# Designing a minibinder for a Virgibacillus SLAP domain-containing protein

Target, a SLAP domain-containing protein from Virgibacillus: MQKLKFHPAWERTLSAKDRTQIESIFQDSKLSSEEQIQFTPVWQATNYKKELLITVLIHNTGKTAFTFDNQKMAYTQNGETIAESTFTLPVSIHEQTSMPWTFIFPTGSFSKKETYHSGTLAMKDF

Starting binder: SSEEEEKDKKEFMVLINIFYQIFYLYVRKNGGDDPKADEYEEKFKKLEEGGPNPDNLKELRKLIKEFRKEFFGDDVEELEEELD

Here is the predicted structure of the unmutated complex.
């Protein structure tokens, strides 16, 4: 059964209200058995360095842990790719586990037009 | 050692991710300029720019702990019922 897990350091920060909000997003996620790694958007922001911050739930629906190692990623809005970069995460995503993570796209790796609502994060093989 | 440096780099990435998550969660929920939150962001900025070394890791852990205490309460989630 898929589980929602938080990194221990982050979990100690969450209020009950914030946890409930993220749990609701998790419950509403439409997960496919055909993809091991899937993403549900949570929010986006731009930091002081003008980098694009994409916070998602990472879902590992498979039976083995997954590690992001030089993994190409793209963020798409309305069918248009607006950000691309490569990521190595310092944590593995355990089997049957969903975890929040913020992907940080460097300045210059994305178009400047952005929205604070929704887009789709995806892994690219190429 | 090279092994300790790699461990420090990994922790640094996690701590940066944690700070961004809690900071922007706070800003989103409170909707405005808060000079006290801005002070924390300025400290974070210097630590992030300084990179993953033992001193910066120590300061970043401290910053996150202080931010959590100041803006989210230390360890207590409260459920309150309205009384009639």
């Amino acid at each position: 059964m898929q589980k929602l897990k938080f990194h221990p350091a982050w979990e100690r920060t969450l209020s009950a209200k914030d946890r409930t909000q993220i749990e609701s997003i998790f419950q509403d996620s439409k997960l496919s058995s055909e993809e091991q790694i899937q993403f549900t958007p949570v929010w986006q922001a731009t930091n002081y360095k003008k980098e694009l911050l994409i916070t998602v739930l990472i879902h590992n629906t498979g039976k083995t842990a997954f590690t992001f190692d030089n993994q190409k990623m793209a963020y798409t809005q309305n069918g248009e790719t607006i950000a691309e970069s490569t990521f190595t995460l310092p944590v593995s995503i355990h089997e049957q586990t969903s975890m929040p993570w913020t992907f940080i796209f460097p300045t210059g790796s994305f178009s400047k037009k952005e929205t604070y609502h929704s887009g789709t994060l995806a892994m690219k093989d190429f | 050692s090279s092994e300790e440096e790699e461990k420090d780099k990994k922790e640094f990435m996690v701590l940066i991710n944690i700070f961004y998550q809690i900071f922007y969660l706070y800003v989103r929920k409170n909707g405005g300029d808060d000079p006290k939150a801005d002070e924390y962001e300025e400290k974070f900025k210097k630590l992030e720019e300084g990179g993953p070394n033992p001193d910066n890791l120590k300061e970043l852990r401290k910053l996150i702990k202080e931010f959590r205490k100041e803006f989210f309460g230390d360890d207590v989630e409260e459920l309150e019922e309205e009384l009639d």

All structures and binding outcomes here are computed predictions, and none has been measured.

## Helices 1 and 2

Problem: Step 1 swaps K45L and E49Y into the binder's helix 2. How does the design fare?

Solution: The modelled interface deteriorates. K45 lay against target Y48, while E49 had no steady partner. The variant has no reliable placement, so neither swap can be singled out. The starting design remains the incumbent, the best so far.

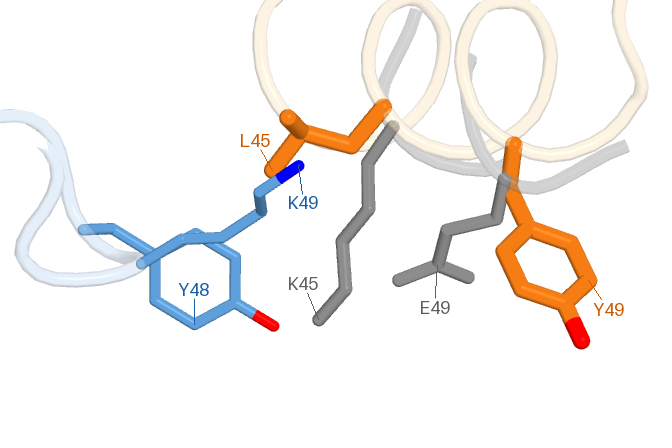
K45L and E49Y near target Y48 and K49, with old side chains gray, new ones orange and target residues blue. Each close-up shows one of several predicted models, with close polar atoms joined by dashes; some don't hold up in repeat predictions, and the text doesn't count them.

Problem: Step 2 makes V14R in helix 1. What happens?

Solution: Predicted affinity increases, and V14R is carried forward. Valine touched target H7 and W101, whereas the longer arginine reaches target P90. The binder shifts: its K10 and M13 leave P90, and its Q21 takes over from N17 in hydrogen bonding to the target's T102 backbone. The benefit may come from this repositioning.

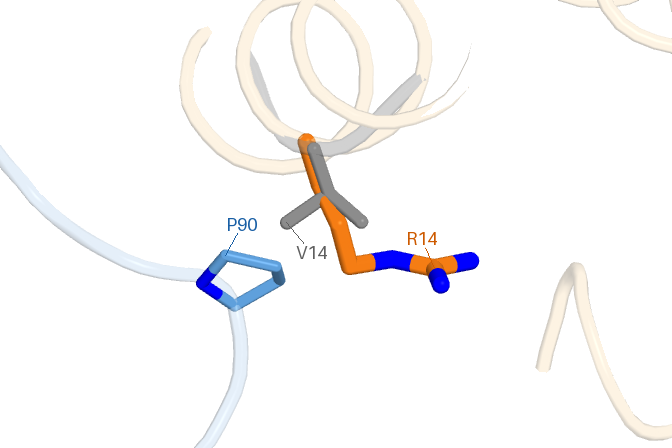
V14R beside target P90, with the old binder laid onto the new pose.

## Helix 1 with helix 3 and the tail

Problem: What follows from Q21E, K45P, R68K and E78Y together in step 3?

Solution: Predicted affinity decreases sharply, and no dependable pose remains. Binder Q21 hydrogen bonded to target W10 and the T102 backbone, and glutamate's charged group cannot donate such a bond. Proline can disrupt helix 2, and tyrosine cannot keep E78's salt bridge to target R12. Any of these could contribute.

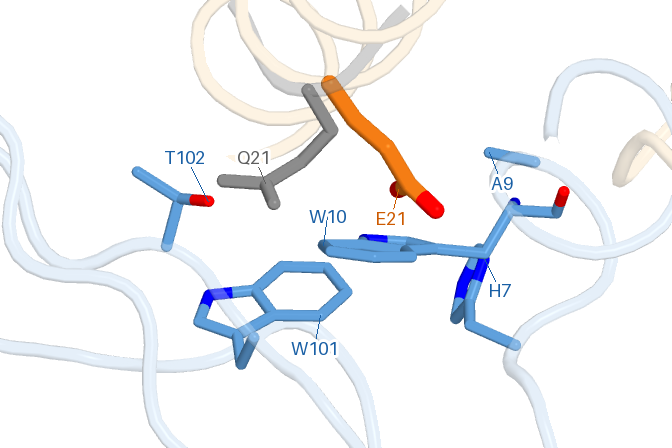
Q21E near target W10, W101 and T102, with the variant laid onto the earlier pose.

Problem: Step 4 combines L25Q, E48A, R68H and D74R. How does the complex respond?

Solution: The set is predicted to destabilize it greatly, leaving the binder's position uncertain. L25 nestled among target W10, T13 and W43, a largely nonpolar patch that may suit glutamine poorly. D74R also puts a positive charge near target R12, but no swap is isolated.

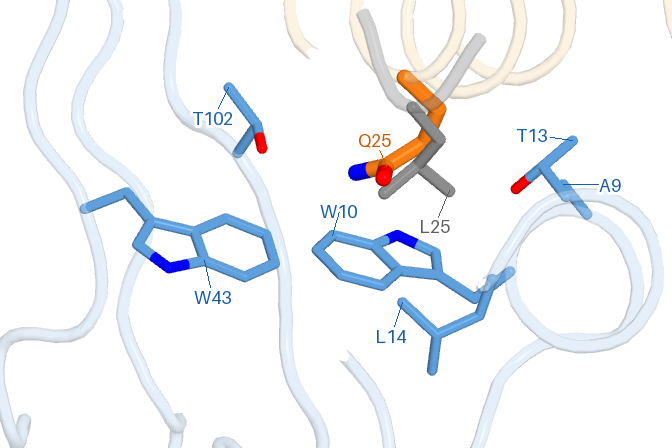
L25Q among target W10, T13 and W43.

Problem: What do I22T, R28W, D74W and E78D do in step 5?

Solution: The modelled interface deteriorates severely, with no trustworthy pose. I22 touched target A9, and R28 lay against target W43 while forming a salt bridge with target D18. Tryptophan cannot supply that charge, which is one possible cause among several.

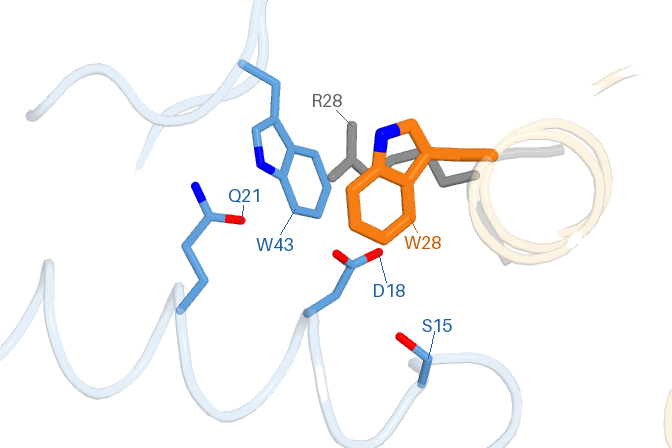
R28W near target D18 and W43, with the variant laid onto the earlier pose.

## Positions 21 and 13 on helix 1

Problem: Step 6 tries Q21L alone. What is the result?

Solution: Predicted affinity decreases steeply, and the binder finds no convincing placement. Leucine is near glutamine in size, but it is branched and has no amide to bond with target W10 and the T102 backbone. This site appears to need polar atoms despite its aromatic surroundings.

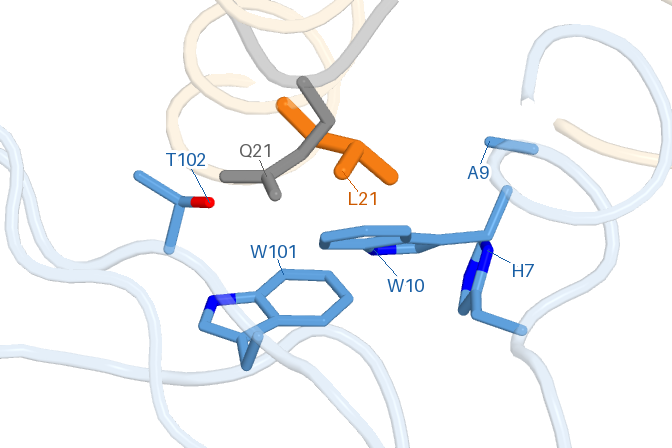
Q21L near target W10, W101 and T102.

Problem: Step 7 pairs M13Q with Q21L. How does the pair fare?

Solution: It is predicted to destabilize the complex severely, again without a reliable pose. Binder M13 had no steady contact, and step 6 shows that Q21L suffices for such a loss.

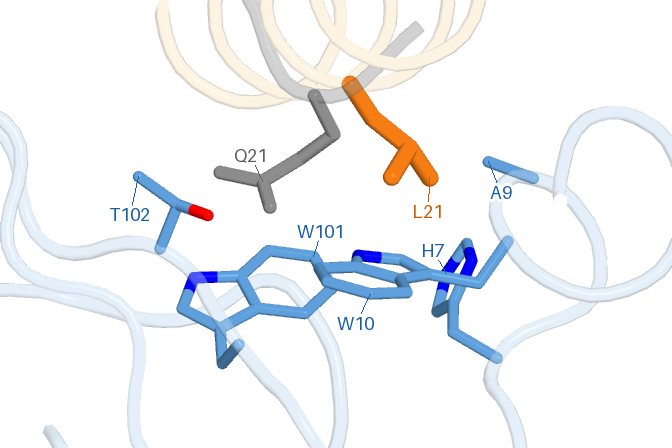
Q21L near target W10, W101 and T102, with the variant laid onto the earlier pose.

Problem: What does M13Q do by itself in step 8?

Solution: Predicted affinity is essentially unchanged. The glutamine only grazes target T88, suggesting that position 13 is peripheral in this pose. The incumbent keeps methionine.

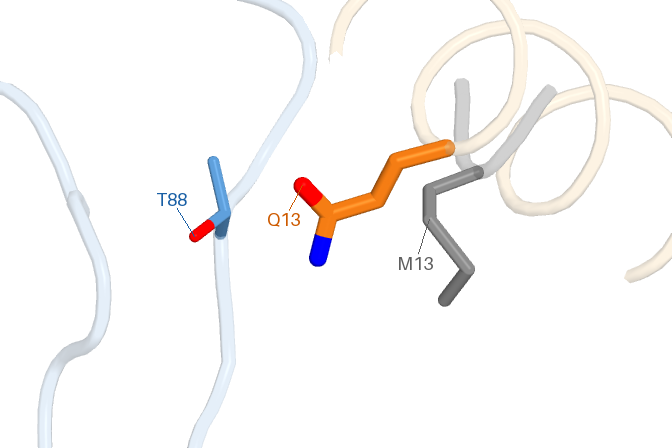
M13Q near target T88.

## Helix 2 and the middle of helix 1

Problem: Step 9 makes K45D in helix 2. What is the effect?

Solution: The modelled interface improves, and K45D joins the incumbent. Lysine only brushed target Y48, while aspartate hydrogen bonds to it and forms a salt bridge with target K49. Binder Y20 also gains a hydrogen bond to target E51. Removing a positive charge near K49 may matter as much as adding a negative one.

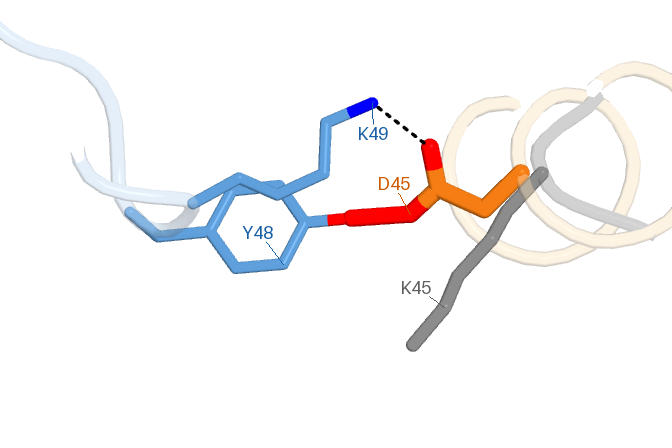
K45D beside target Y48 and K49.

Problem: How does Q21M in helix 1 perform in step 10?

Solution: Predicted affinity decreases drastically, with no credible pose. Methionine is unbranched and flexible, yet it fares like leucine. This points to the missing amide bonds with target W10 and T102 more than to branching.

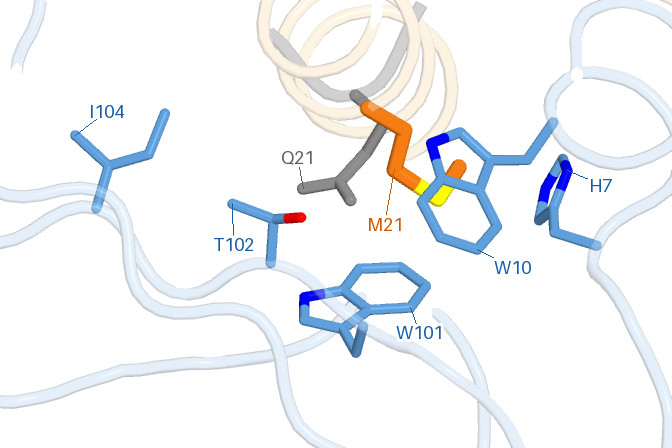
Q21M near target W10, W101 and T102.

Problem: Step 11 puts E41I and D45I into helix 2. What follows?

Solution: The modelled interface holds about level, and the incumbent stays. Position 41 loses touch with target Y48, while I45 rests against that ring and gives up the salt bridge to target K49. The bridge therefore seems dispensable here.

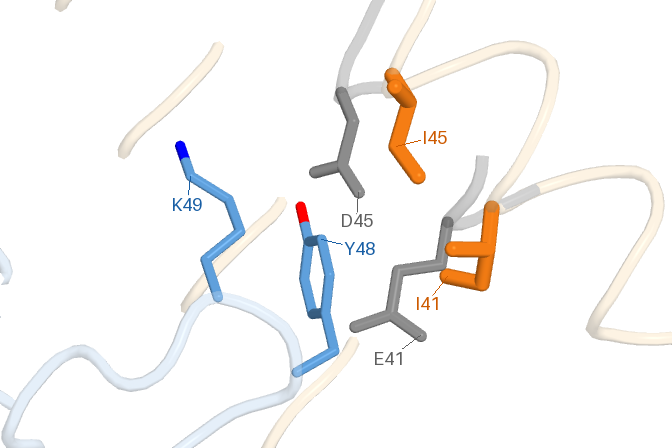
D45I and E41I near target Y48 and K49.

Problem: What comes of R28K, E41D, D45E and R68E in step 12?

Solution: Together they are predicted to destabilize the complex markedly. K28 keeps the salt bridge to target D18, and both D41 and E45 pair with target K49. However, E68 loses contact with target R12, binder N17 leaves target W101, and binder E48 loses its bridge to K49. These contacts do not clearly explain so large a drop.

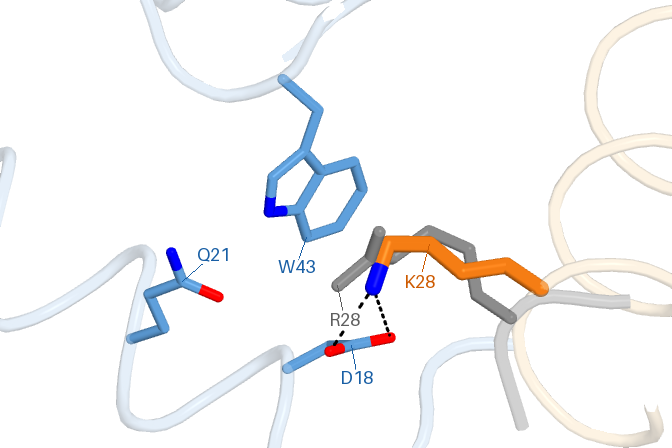
R28K beside target D18 and W43.

## Helices 1 and 3

Problem: Step 13 brings in R14I, Q21A, L25S and F72S. Where does that leave the design?

Solution: Predicted affinity decreases, and the pose shifts. I14 touches target H7, P90 and W101, but A21 retains only a contact with target W10. S25 trades target W10 and T13 for a hydrogen bond to target D18, and S72 lets go of T13. The smaller side chains probably fill the interface less well, though their effects cannot be separated.

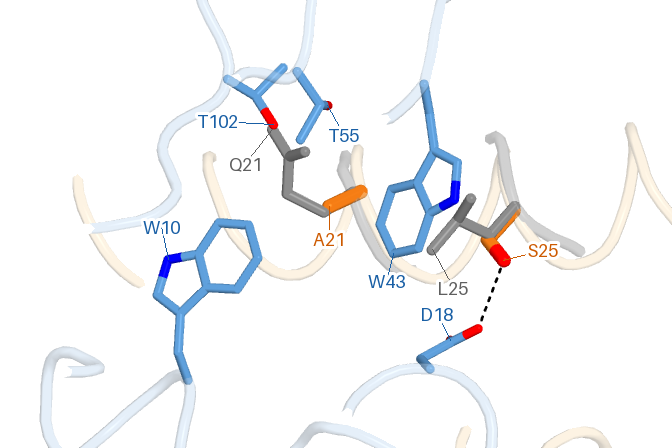
Q21A and L25S near target W10, D18, W43 and T102, with the old binder laid onto the new pose.

Problem: How do M13Q and R68K, in helices 1 and 3, fare in step 14?

Solution: The pair is predicted to stabilize the complex, and both swaps are kept. Q13 has no steady contact. R68 sat against the like-charged target R12, whereas K68 hydrogen bonds to target T13 and the E11 backbone. Since M13Q was neutral on an earlier incumbent, R68K is the likelier cause, perhaps by easing repulsion while keeping a hydrogen bond donor.

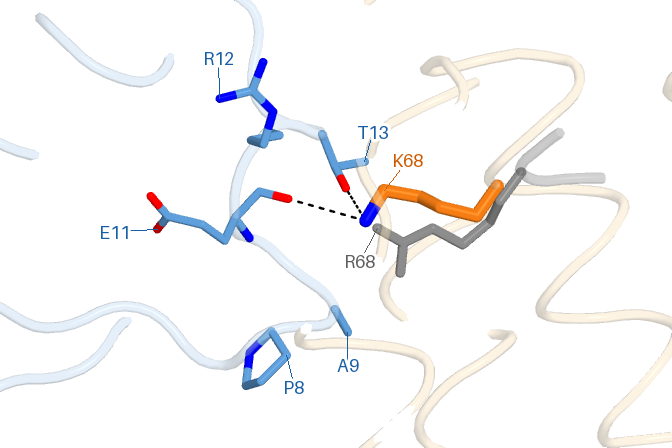
R68K near target E11, R12 and T13.

Problem: Step 15 makes I18V in helix 1. What is the outcome?

Solution: The modelled interface deteriorates sharply. Isoleucine reached target H7, but valine, one carbon smaller, has no steady contact. Binder N17, Y20 and L25 also lose packing against target W101, E51 and W43, respectively. Despite some gains elsewhere, the lost bulk seems to unsettle the helix's fit.

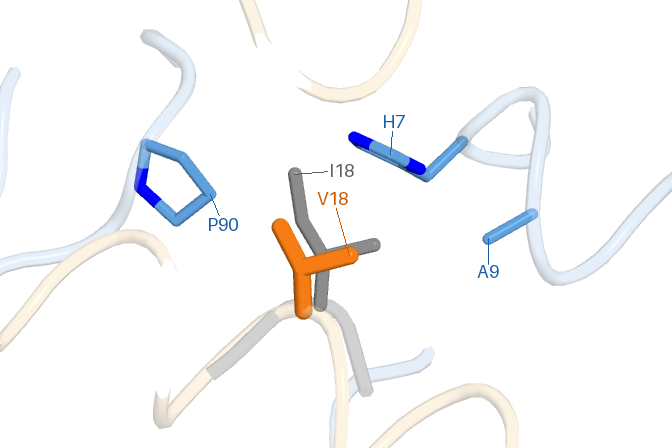
I18V near target H7, A9 and P90.

## The tail and the flanking helices

Problem: Step 16 combines R14Q and D45F with E81M and E82Y in the tail. What results?

Solution: Predicted affinity increases, and all four enter the incumbent. Q14 keeps contact with target P90, and F45 lies against target K49. M81 reaches target R12, where glutamate had no steady contact. Y82 covers target H7, P8 and now A9, and its backbone hydrogen bonds to H7. Broader tail packing is a plausible reason, but no swap is isolated.

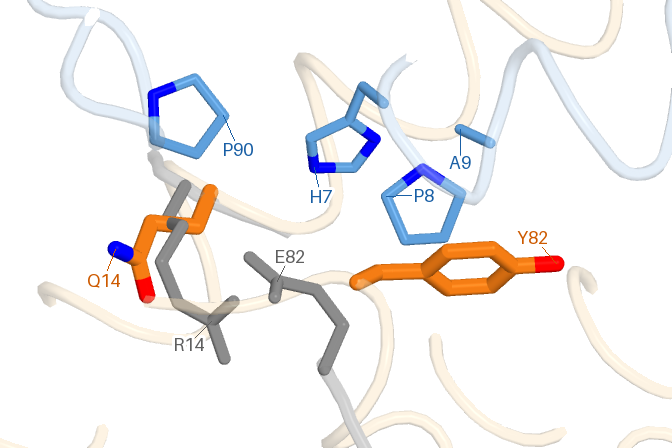
E82Y and R14Q near target H7, P8, A9 and P90.

Problem: What does F45D in helix 2 do in step 17?

Solution: Predicted affinity stays about the same, so F45 remains. Aspartate keeps the contact with target K49 and restores the salt bridge, to no net benefit. This suggests that step 16 owed its gain to the other swaps.

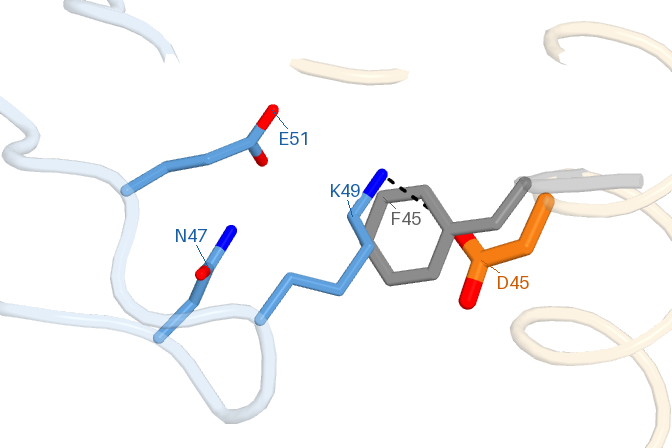
F45D near target N47, K49 and E51.

Problem: Step 18 makes D84E at the binder's C-terminus. How does the interface respond?

Solution: The modelled interface is effectively unchanged, and D84 stays. Either residue touches target V91, hydrogen bonds to the target's S92 backbone and pairs its own backbone with that of target P90. Those contacts apparently accommodate the extra length.

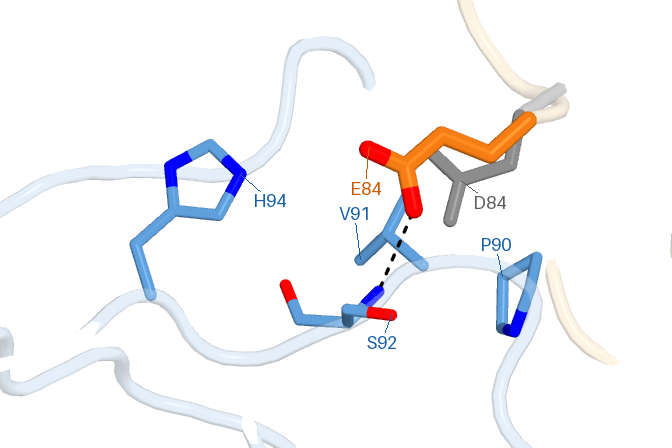
D84E beside target P90, V91 and S92.

Problem: What happens with L25I, K29Y, M81L and L83E in step 19?

Solution: They are predicted to destabilize the complex heavily, and no reliable pose emerges. L25 fitted against target W10, T13 and W43, K29 met target S15, and M81 met target R12. Isoleucine branches closer to the backbone and may fit L25's site badly, but the other swaps could be responsible.

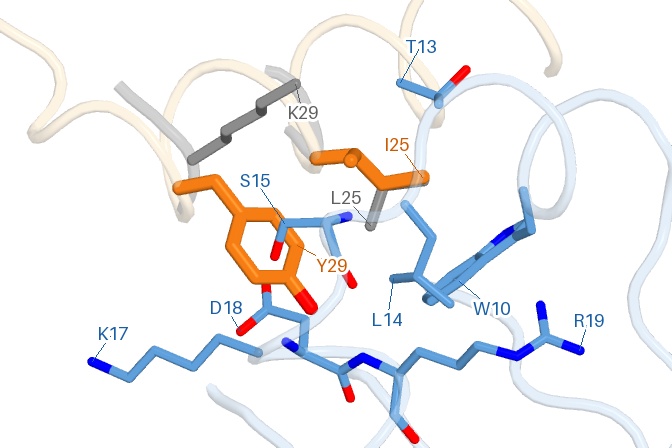
L25I and K29Y near target W10, T13 and S15, with the variant laid onto the earlier pose.

## The whole interface

The best design is the incumbent from step 16: SSEEEEKDKKEFQQLINIFYQIFYLYVRKNGGDDPKADEYEEKFFKLEEGGPNPDNLKELRKLIKEFKKEFFGDDVEELEMYLD

It differs from the start by M13Q, V14Q, K45F, R68K, E81M and E82Y. Its predicted affinity is far higher, and its interface is modelled with confidence.

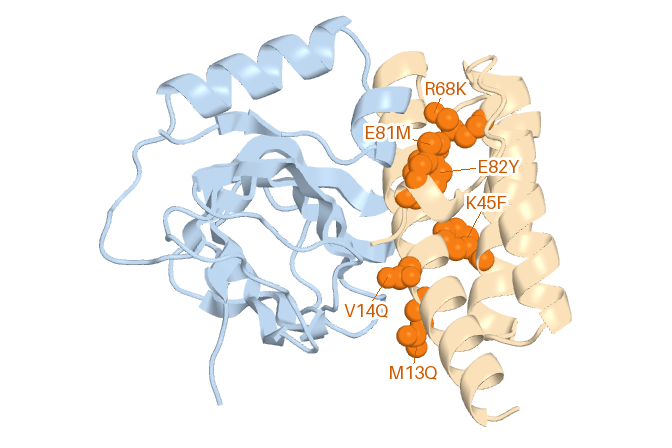
The final complex, with the target pale blue, the binder pale orange and side chains that differ from the start as orange spheres.

## What this target wants

The predictions favor an interface built on helix 1. The clearest preferences are glutamine at binder position 21, bonding to target W10 and the T102 backbone, and isoleucine at 18, near target H7 and A9. At 14, the long polar side chains of arginine and glutamine both reach target P90. The best design also keeps Y20, I22, Y24, L25 and R28, which spread across target E51, A9, W10, W43 and D18, though none was swapped alone.

Around this core, the predictions favor lysine at 68 beside target T13 and, less certainly, methionine at 81 and tyrosine at 82 along the target's H7 to R12 stretch. Position 45 accepts aspartate or phenylalanine, 84 takes either acid, and 13 takes methionine or glutamine.

They argue against nonpolar replacements at 21, shortening 18 to valine, and lysine at 45 near target K49. Swaps at 25 or 28 also call for caution, since every combination containing one lowered predicted affinity.